The target was a VOC family protein from Alphaproteobacteria, possibly a single domain of it. Its site combined a helix, a neighboring strand and nearby loops, with aspartates surrounding a nonpolar patch.

Target sequence: MSAAPPPVAKKGDGISPAKLAHIVLRTTDIDRMAAWYCDVLQAQIVLATDFIAFLTYDDEHHRIAIAQLPDLVERPAMAVGLEHIAFTYASPDHLFSTYERLKGDGLRPYWTINHGPTLSFYYRDPDLNQIELQIDLQDDAEAVNRWFAQSDFSVNPIGVRVDPDDMIARYRAGEDPGALFARPVISPDQIPAQFPPAPDEARGEGRDISSKSGSS

Starting 94-residue minibinder: MDFFDALEEALINQTADDLRDRFERYRSDGNLRLRSRRGTSLRVRKDGGIARVFLFLAESDDVHRVEYFRVNLNDPDDADRVADALREILRRAN

Predicted starting complex, target first:
Amino acid sequence: MSAAPPPVAKKGDGISPAKLAHIVLRTTDIDRMAAWYCDVLQAQIVLATDFIAFLTYDDEHHRIAIAQLPDLVERPAMAVGLEHIAFTYASPDHLFSTYERLKGDGLRPYWTINHGPTLSFYYRDPDLNQIELQIDLQDDAEAVNRWFAQSDFSVNPIGVRVDPDDMIARYRAGEDPGALFARPVISPDQIPAQFPPAPDEARGEGRDISSKSGSS
Amino acid sequence: MDFFDALEEALINQTADDLRDRFERYRSDGNLRLRSRRGTSLRVRKDGGIARVFLFLAESDDVHRVEYFRVNLNDPDDADRVADALREILRRAN
Repeated sequence: MSAAPPPVAKKGDGISPAKLAHIVLRTTDIDRMAAWYCDVLQAQIVLATDFIAFLTYDDEHHRIAIAQLPDLVERPAMAVGLEHIAFTYASPDHLFSTYERLKGDGLRPYWTINHGPTLSFYYRDPDLNQIELQIDLQDDAEAVNRWFAQSDFSVNPIGVRVDPDDMIARYRAGEDPGALFARPVISPDQIPAQFPPAPDEARGEGRDISSKSGSS
Repeated sequence: MDFFDALEEALINQTADDLRDRFERYRSDGNLRLRSRRGTSLRVRKDGGIARVFLFLAESDDVHRVEYFRVNLNDPDDADRVADALREILRRAN
């Protein structure tokens, strides 16, 4: 614990938003997209019209809106824009139970990684948006800063891949969480090159939704 | 009998008055849509061994509350079980 806050002689009012209210996703198949978020996040559809569905999983009226538009084009893989959306679970038990439920439903993450600050399981929704389901591995923002200062982040800014089935088995066998979730130092040739690129054809279930939406 | 035929039959024969009224229906490969005169509608999408069920309960013109659930389709009685679930939801909605 070291840094003092900067002096208070700062200009400006410092008013910021209270929360991230929601996201809005465009699609050509509202039912398929809404079902995916209901299945994955255990969200409910609060209200819908023929062209928009409002979904939530907490006390906000909606966290996700899905809007169906008929003339959308596929987003280029290397376009400027949104990289991924992350949702944090309250505990390892919640993340692991979610992983196991989705696996039983035939849905597996395409990238599972210990970033250091988070343990993260990445999924693709039916339109190939990248969805990160995660837990925080550090207790607070100060602990995250200490992790950055003490870790090999300058050498490995991406993370270390994990096997979720192995990790869950060790967790349930009672392995100490501090040791289990500590990000190891790995050989430079094992460091992932970057975030996974936008969906390539070899990435699994993310591709099965891009071909068409039937109007009906 | 296929799943959609059985579901439709179960709903017609055993559903509360809202869905026993004549309703418009639409059916295509993997899709069933039923709409009652009172604004309740049902959309079911079959994808392999899974049925995804959307029950739309009218809130106002063009705005609905939605009950969504999925069913793994494993045996011939699945249509009856889906019909039972829909009837229970409709009963609670009153």

All structures and binding outcomes here are computational predictions, not experimental measurements. Each design was compared with the template, the best design up to that point. Replacements were always in the binder, and the residues they touched were the target's.

The first design combined Arg45Gln, Val66Ala and Arg70Gln. Arg45 had formed a salt bridge with Asp29, Val66 had rested on Ile45, and Arg70 had paired with Asp39 and Asp105. It was expected to be a much weaker binder. No reliable pose emerged, perhaps because glutamine lacks arginine's charge and alanine covers less surface than valine.

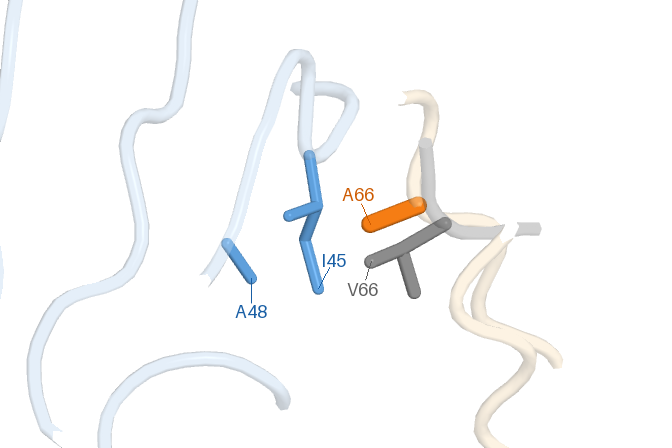
Val66Ala overlaid on the template's pose near target Ile45 and Ala48, with the old side chain gray, the new one orange and target residues blue. Dashes in these pictures mark polar contacts in a single prediction; only those that persist from model to model count as bonds in the text.

Phe54Lys, Tyr68Ile and Arg70Lys came next. Phe54 had lain against Asp31, Ala35 and Ile45, while Tyr68 had covered Ala35, Cys38 and Asp39 and hydrogen-bonded to that aspartate, which Arg70 shared. The set was predicted to be very damaging. The model could not place it confidently. Position 70 stayed positive, but both rings over the target helix were gone, a plausible cause.

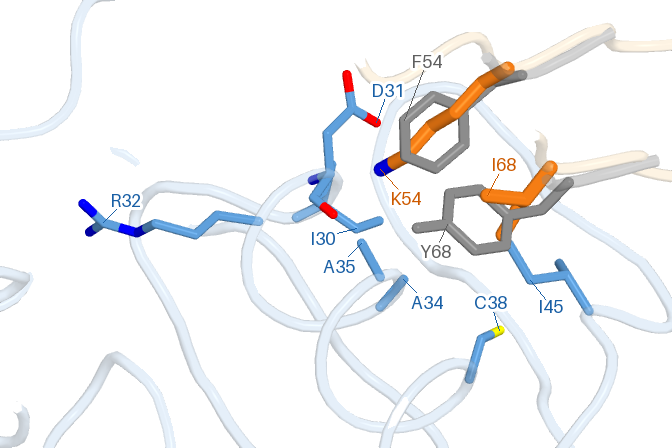
Tyr68Ile and Phe54Lys overlaid near target Asp31, Ala35, Cys38 and Ile45.

Arg52Asn, Phe54Asn, His64Met and Tyr68Leu changed the same rings, plus an arginine paired with Asp39 and a histidine whose backbone hydrogen-bonded to that of Ala48. They were predicted to weaken binding sharply. The pose became uncertain, probably reflecting lost charge and aromatic surface, since methionine could still make a backbone bond.

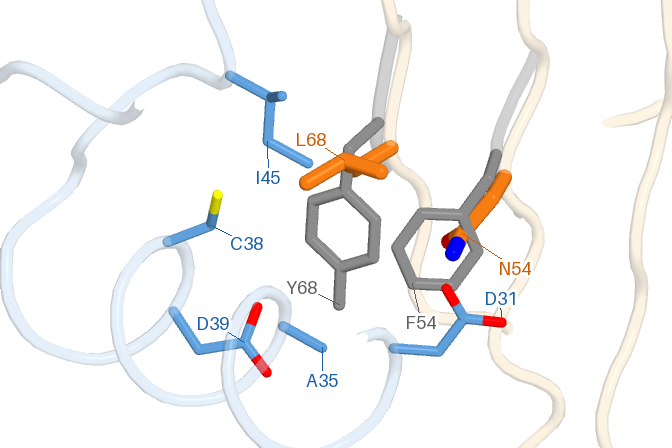
Tyr68Leu and Phe54Asn overlaid near target Ala35, Cys38, Asp39 and Ile45.

Arg52Met, Phe54Tyr and Tyr68Ser again altered the residues facing the target helix around Ala35 and Asp39. This was a far poorer predicted binder, with no dependable pose. Tyrosine kept a ring at 54, but methionine could not form a salt bridge, and serine was probably too short to cover the helix.

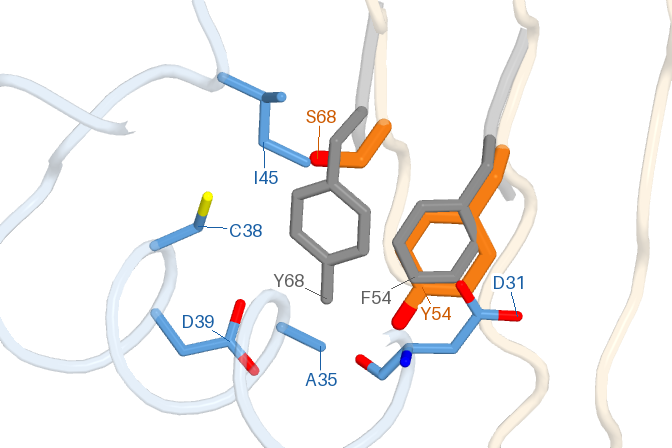
Phe54Tyr and Tyr68Ser overlaid near target Asp31, Ala35, Cys38 and Asp39.

Another design carried Phe4Leu, Ser41Gln, Val63Leu and His64Tyr. Phe4 and Ser41 had made no steady contact, Val63 had touched Leu47, and His64 had made the backbone bond to Ala48. It was expected to be a stronger binder and became the template. Gln41 hydrogen-bonded to Asp50, Leu63 stayed on Leu47, and Tyr64 kept the backbone bond while reaching Thr49. Elsewhere in the binder, Arg35 paired with Asp50, Arg52 met Ala35, and Asp62 came near the like-charged Asp50. Fuller coverage of the target's strand and loop may have outweighed that repulsion.

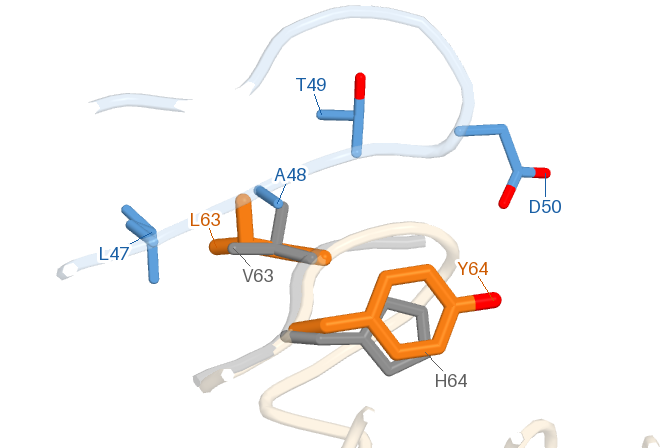
His64Tyr and Val63Leu beside target Leu47, Ala48, Thr49 and Asp50.

Arg35Glu, Arg43Thr, Val66Tyr and Tyr68Phe followed. The arginines had paired with Asp50 and Asp31 respectively, Val66 had touched Ile45, and Tyr68 had bonded to Asp39. These replacements were expected to hurt badly. No clear pose remained. Glutamate would face a like charge, threonine and phenylalanine could not keep the old polar interactions, and tyrosine may have crowded position 66.

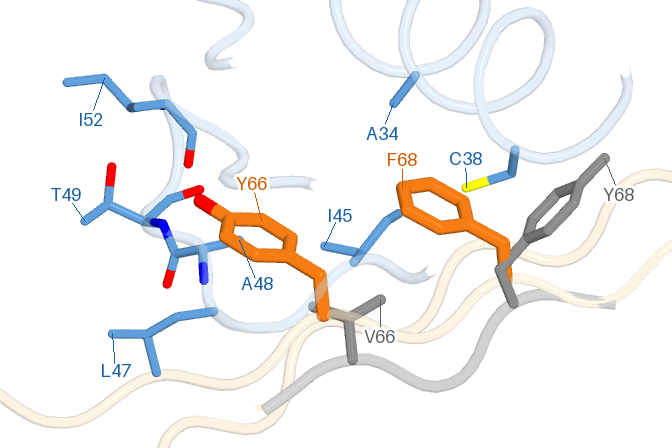
Tyr68Phe and Val66Tyr overlaid near target Cys38, Ile45 and Leu47.

Arg45Ser, Asp62Pro and Tyr64His replaced the partner of Asp29, the acid near Asp50 and the ring on Thr49. Binding was predicted to weaken greatly, and the placement was unreliable. Histidine had been compatible with the starting pose, so the lost salt bridge or a proline-stiffened loop seemed likelier causes.

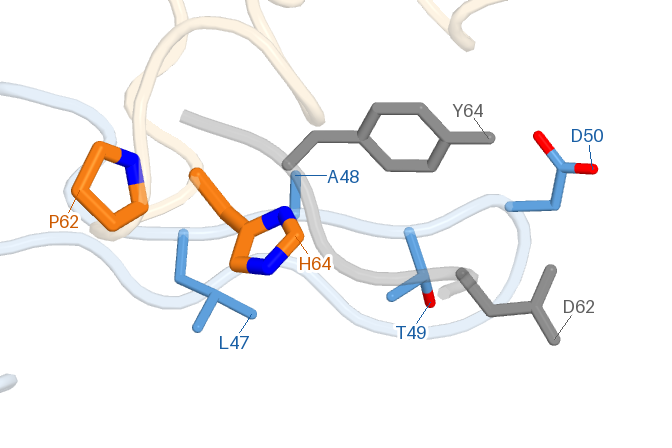
Tyr64His and Asp62Pro near target Ala48, Thr49 and Asp50.

Gln14Glu, Lys46Ile and Asp47Glu involved positions without steady target contacts. Together they were predicted to be advantageous, and the design became the template. The new side chains also stayed off the target, although binder Arg33 gained a salt bridge with Asp31. Isoleucine favors strands and might have steadied the binder's sheet, but the contacts did not show how the gain arose.

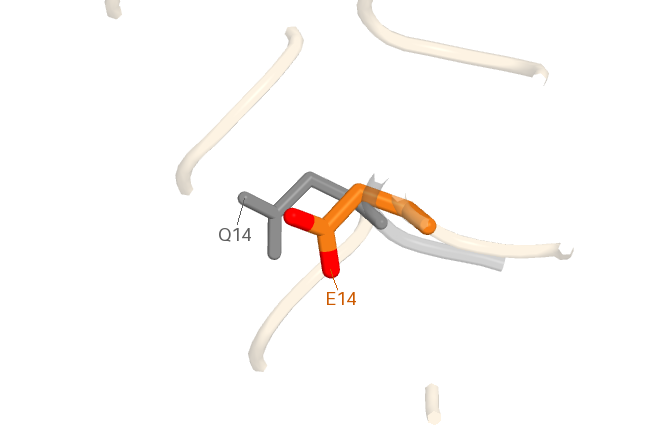
Gln14Glu, with no target residue close enough to draw.

Arg33Gln, Arg35Ile, Arg43Ser and Phe54Tyr changed the arginines serving Asp31 and Asp50, along with the ring over Ala35 and Ile45. The result was a much poorer predicted binder that the model could not dock with confidence. Removing so much positive charge opposite the aspartates was a likely cause, though the added hydroxyl could have contributed.

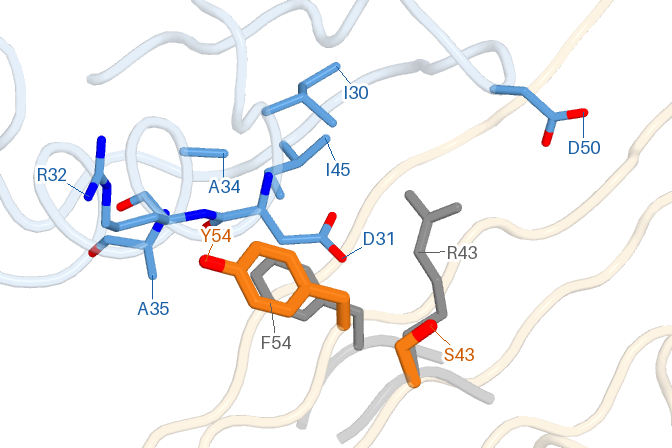
Phe54Tyr and Arg43Ser overlaid near target Asp31, Ala35, Ile45 and Asp50.

In the design with Asp62Asn, Leu63Ala and Arg65Tyr, the old residues had sat near Asp50, rested on Leu47 and grazed Val46, respectively. The combination was predicted to be highly damaging, and its pose was unresolved. Asparagine should have eased the repulsion, so lost cover on Leu47 or the new ring at 65 may have been responsible.

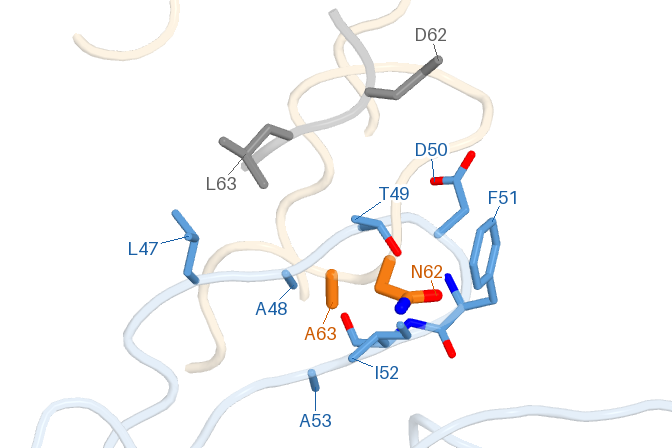
Asp62Asn and Leu63Ala overlaid near target Leu47, Ala48 and Asp50.

Asp62Arg, Leu63Val and Tyr64Pro revisited that stretch, where Tyr64 had been touching Ala48 and Thr49 as well as making its backbone bond. This design was expected to bind far more weakly. Val63 still met Leu47, and binder Phe54 and Phe56 picked up Ala34 and Ala48, but neither Arg62 nor Pro64 held a steady contact. Proline has no backbone NH and fits strands poorly, so it probably broke the pairing with the target's strand.

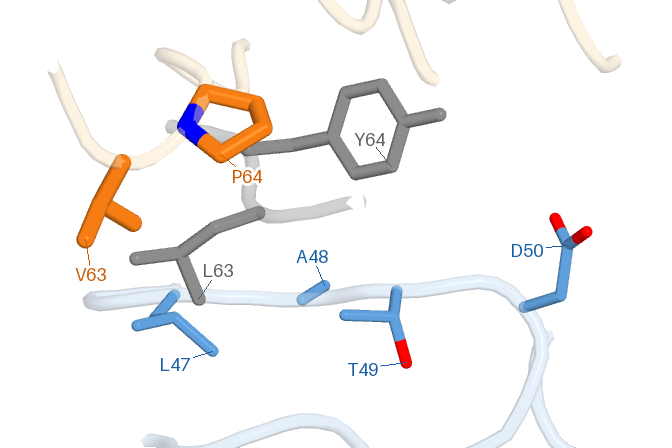
Tyr64Pro and Leu63Val beside target Leu47, Ala48 and Thr49.

Arg33Lys, Arg35Tyr and Tyr68Lys altered the partners of Asp31, Asp50 and the Ala35 to Asp39 stretch. They were expected to hurt severely. The model found no convincing pose. Even beside an aspartate, a flexible lysine may have been a poor substitute for the ring at 68, and position 35 had lost its charge too.

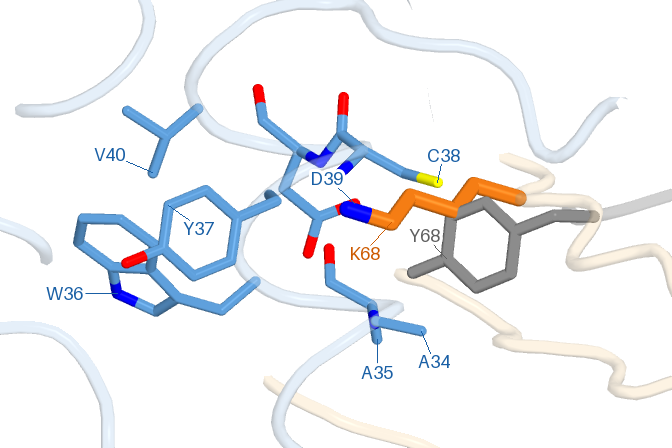
Tyr68Lys overlaid near target Ala35, Cys38 and Asp39.

Ala6Arg, Ser60Ala and Ala83Val fell at positions with no lasting contact with the target. They were predicted to strengthen binding, making this the template. None touched the target afterward. Binder Arg70 added close contact with Asp39, while Tyr64 lost its packing against Ala48 but kept the backbone bond. These small shifts did not clearly explain the gain.

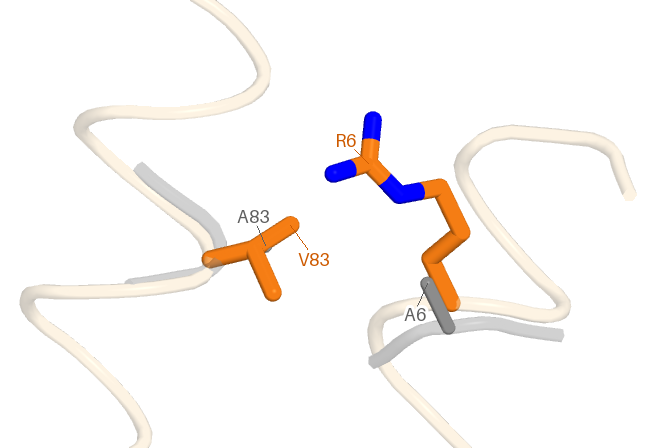
Ala6Arg and Ala83Val, with no target residue close enough to draw.

Next were Arg43Tyr, Leu63Tyr, Arg65Lys and Tyr68Met. Arg43 by then paired with both Asp31 and Asp50, Leu63 met Leu47, Arg65 brushed Val46, and Tyr68 covered the helix. A much weaker binder was expected, and no trustworthy pose was found. Losing Arg43's charge and Tyr68's ring and hydroxyl could account for that, as could extra bulk at 63.

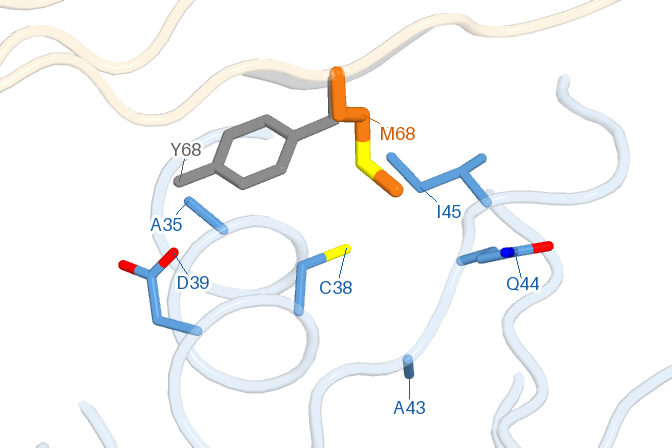
Tyr68Met overlaid near target Ala35, Cys38 and Asp39.

Arg43Leu, Leu63Met and Arg70Ile changed the contact with Leu47 and the arginines spanning Asp31 and Asp50, and Asp39 and Asp105. The design was a far poorer predicted binder, without a settled pose. Nonpolar side chains probably left those carboxylates uncompensated.

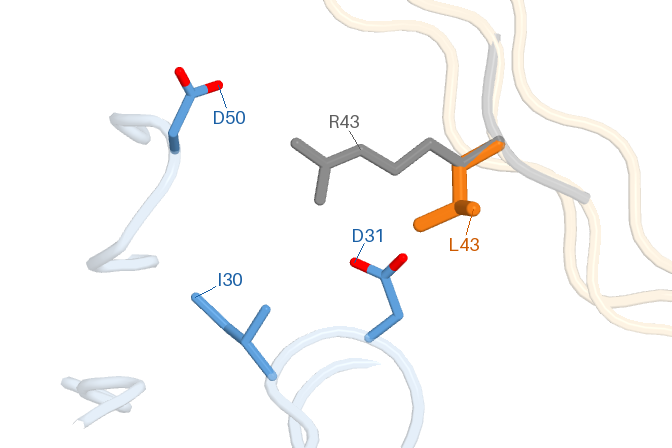
Arg43Leu overlaid near target Ile30, Asp31 and Asp50.

The best design overall carried Phe4Leu, Ala6Arg, Gln14Glu, Ser41Gln, Lys46Ile, Asp47Glu, Ser60Ala, Val63Leu, His64Tyr and Ala83Val. It was expected to be a much stronger binder than the start, and its modelled interface was confident.

Its sequence: MDFLDRLEEALINETADDLRDRFERYRSDGNLRLRSRRGTQLRVRIEGGIARVFLFLAEADDLYRVEYFRVNLNDPDDADRVVDALREILRRAN

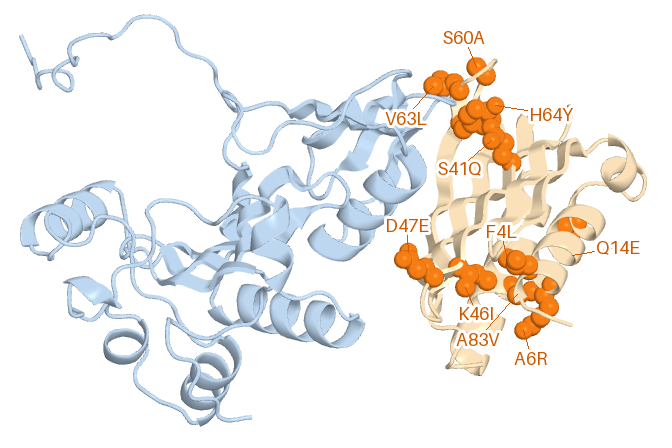
The final complex, with the target pale blue, the binder pale orange and side chains that differ from the start as orange spheres.

Because replacements always came in groups, no single position's contribution was isolated. Overall, the predictions favored binder arginines opposite the target's aspartates: 45 for Asp29, 33 and 43 for Asp31, 35 and 43 for Asp50, 52 and 70 for Asp39, and 70 for Asp105. Between these they favored Phe54 and Tyr68 over the target helix, Val66 on Ile45 and Leu63 on Leu47. Along the strand and loop, they favored Tyr64 bonded to the Ala48 backbone and covering Thr49, with Gln41 reaching Asp50. They disfavored combinations that removed those arginines, replaced either helix-facing ring, resized Val66, moved position 63 beyond valine or leucine, or put proline at 64.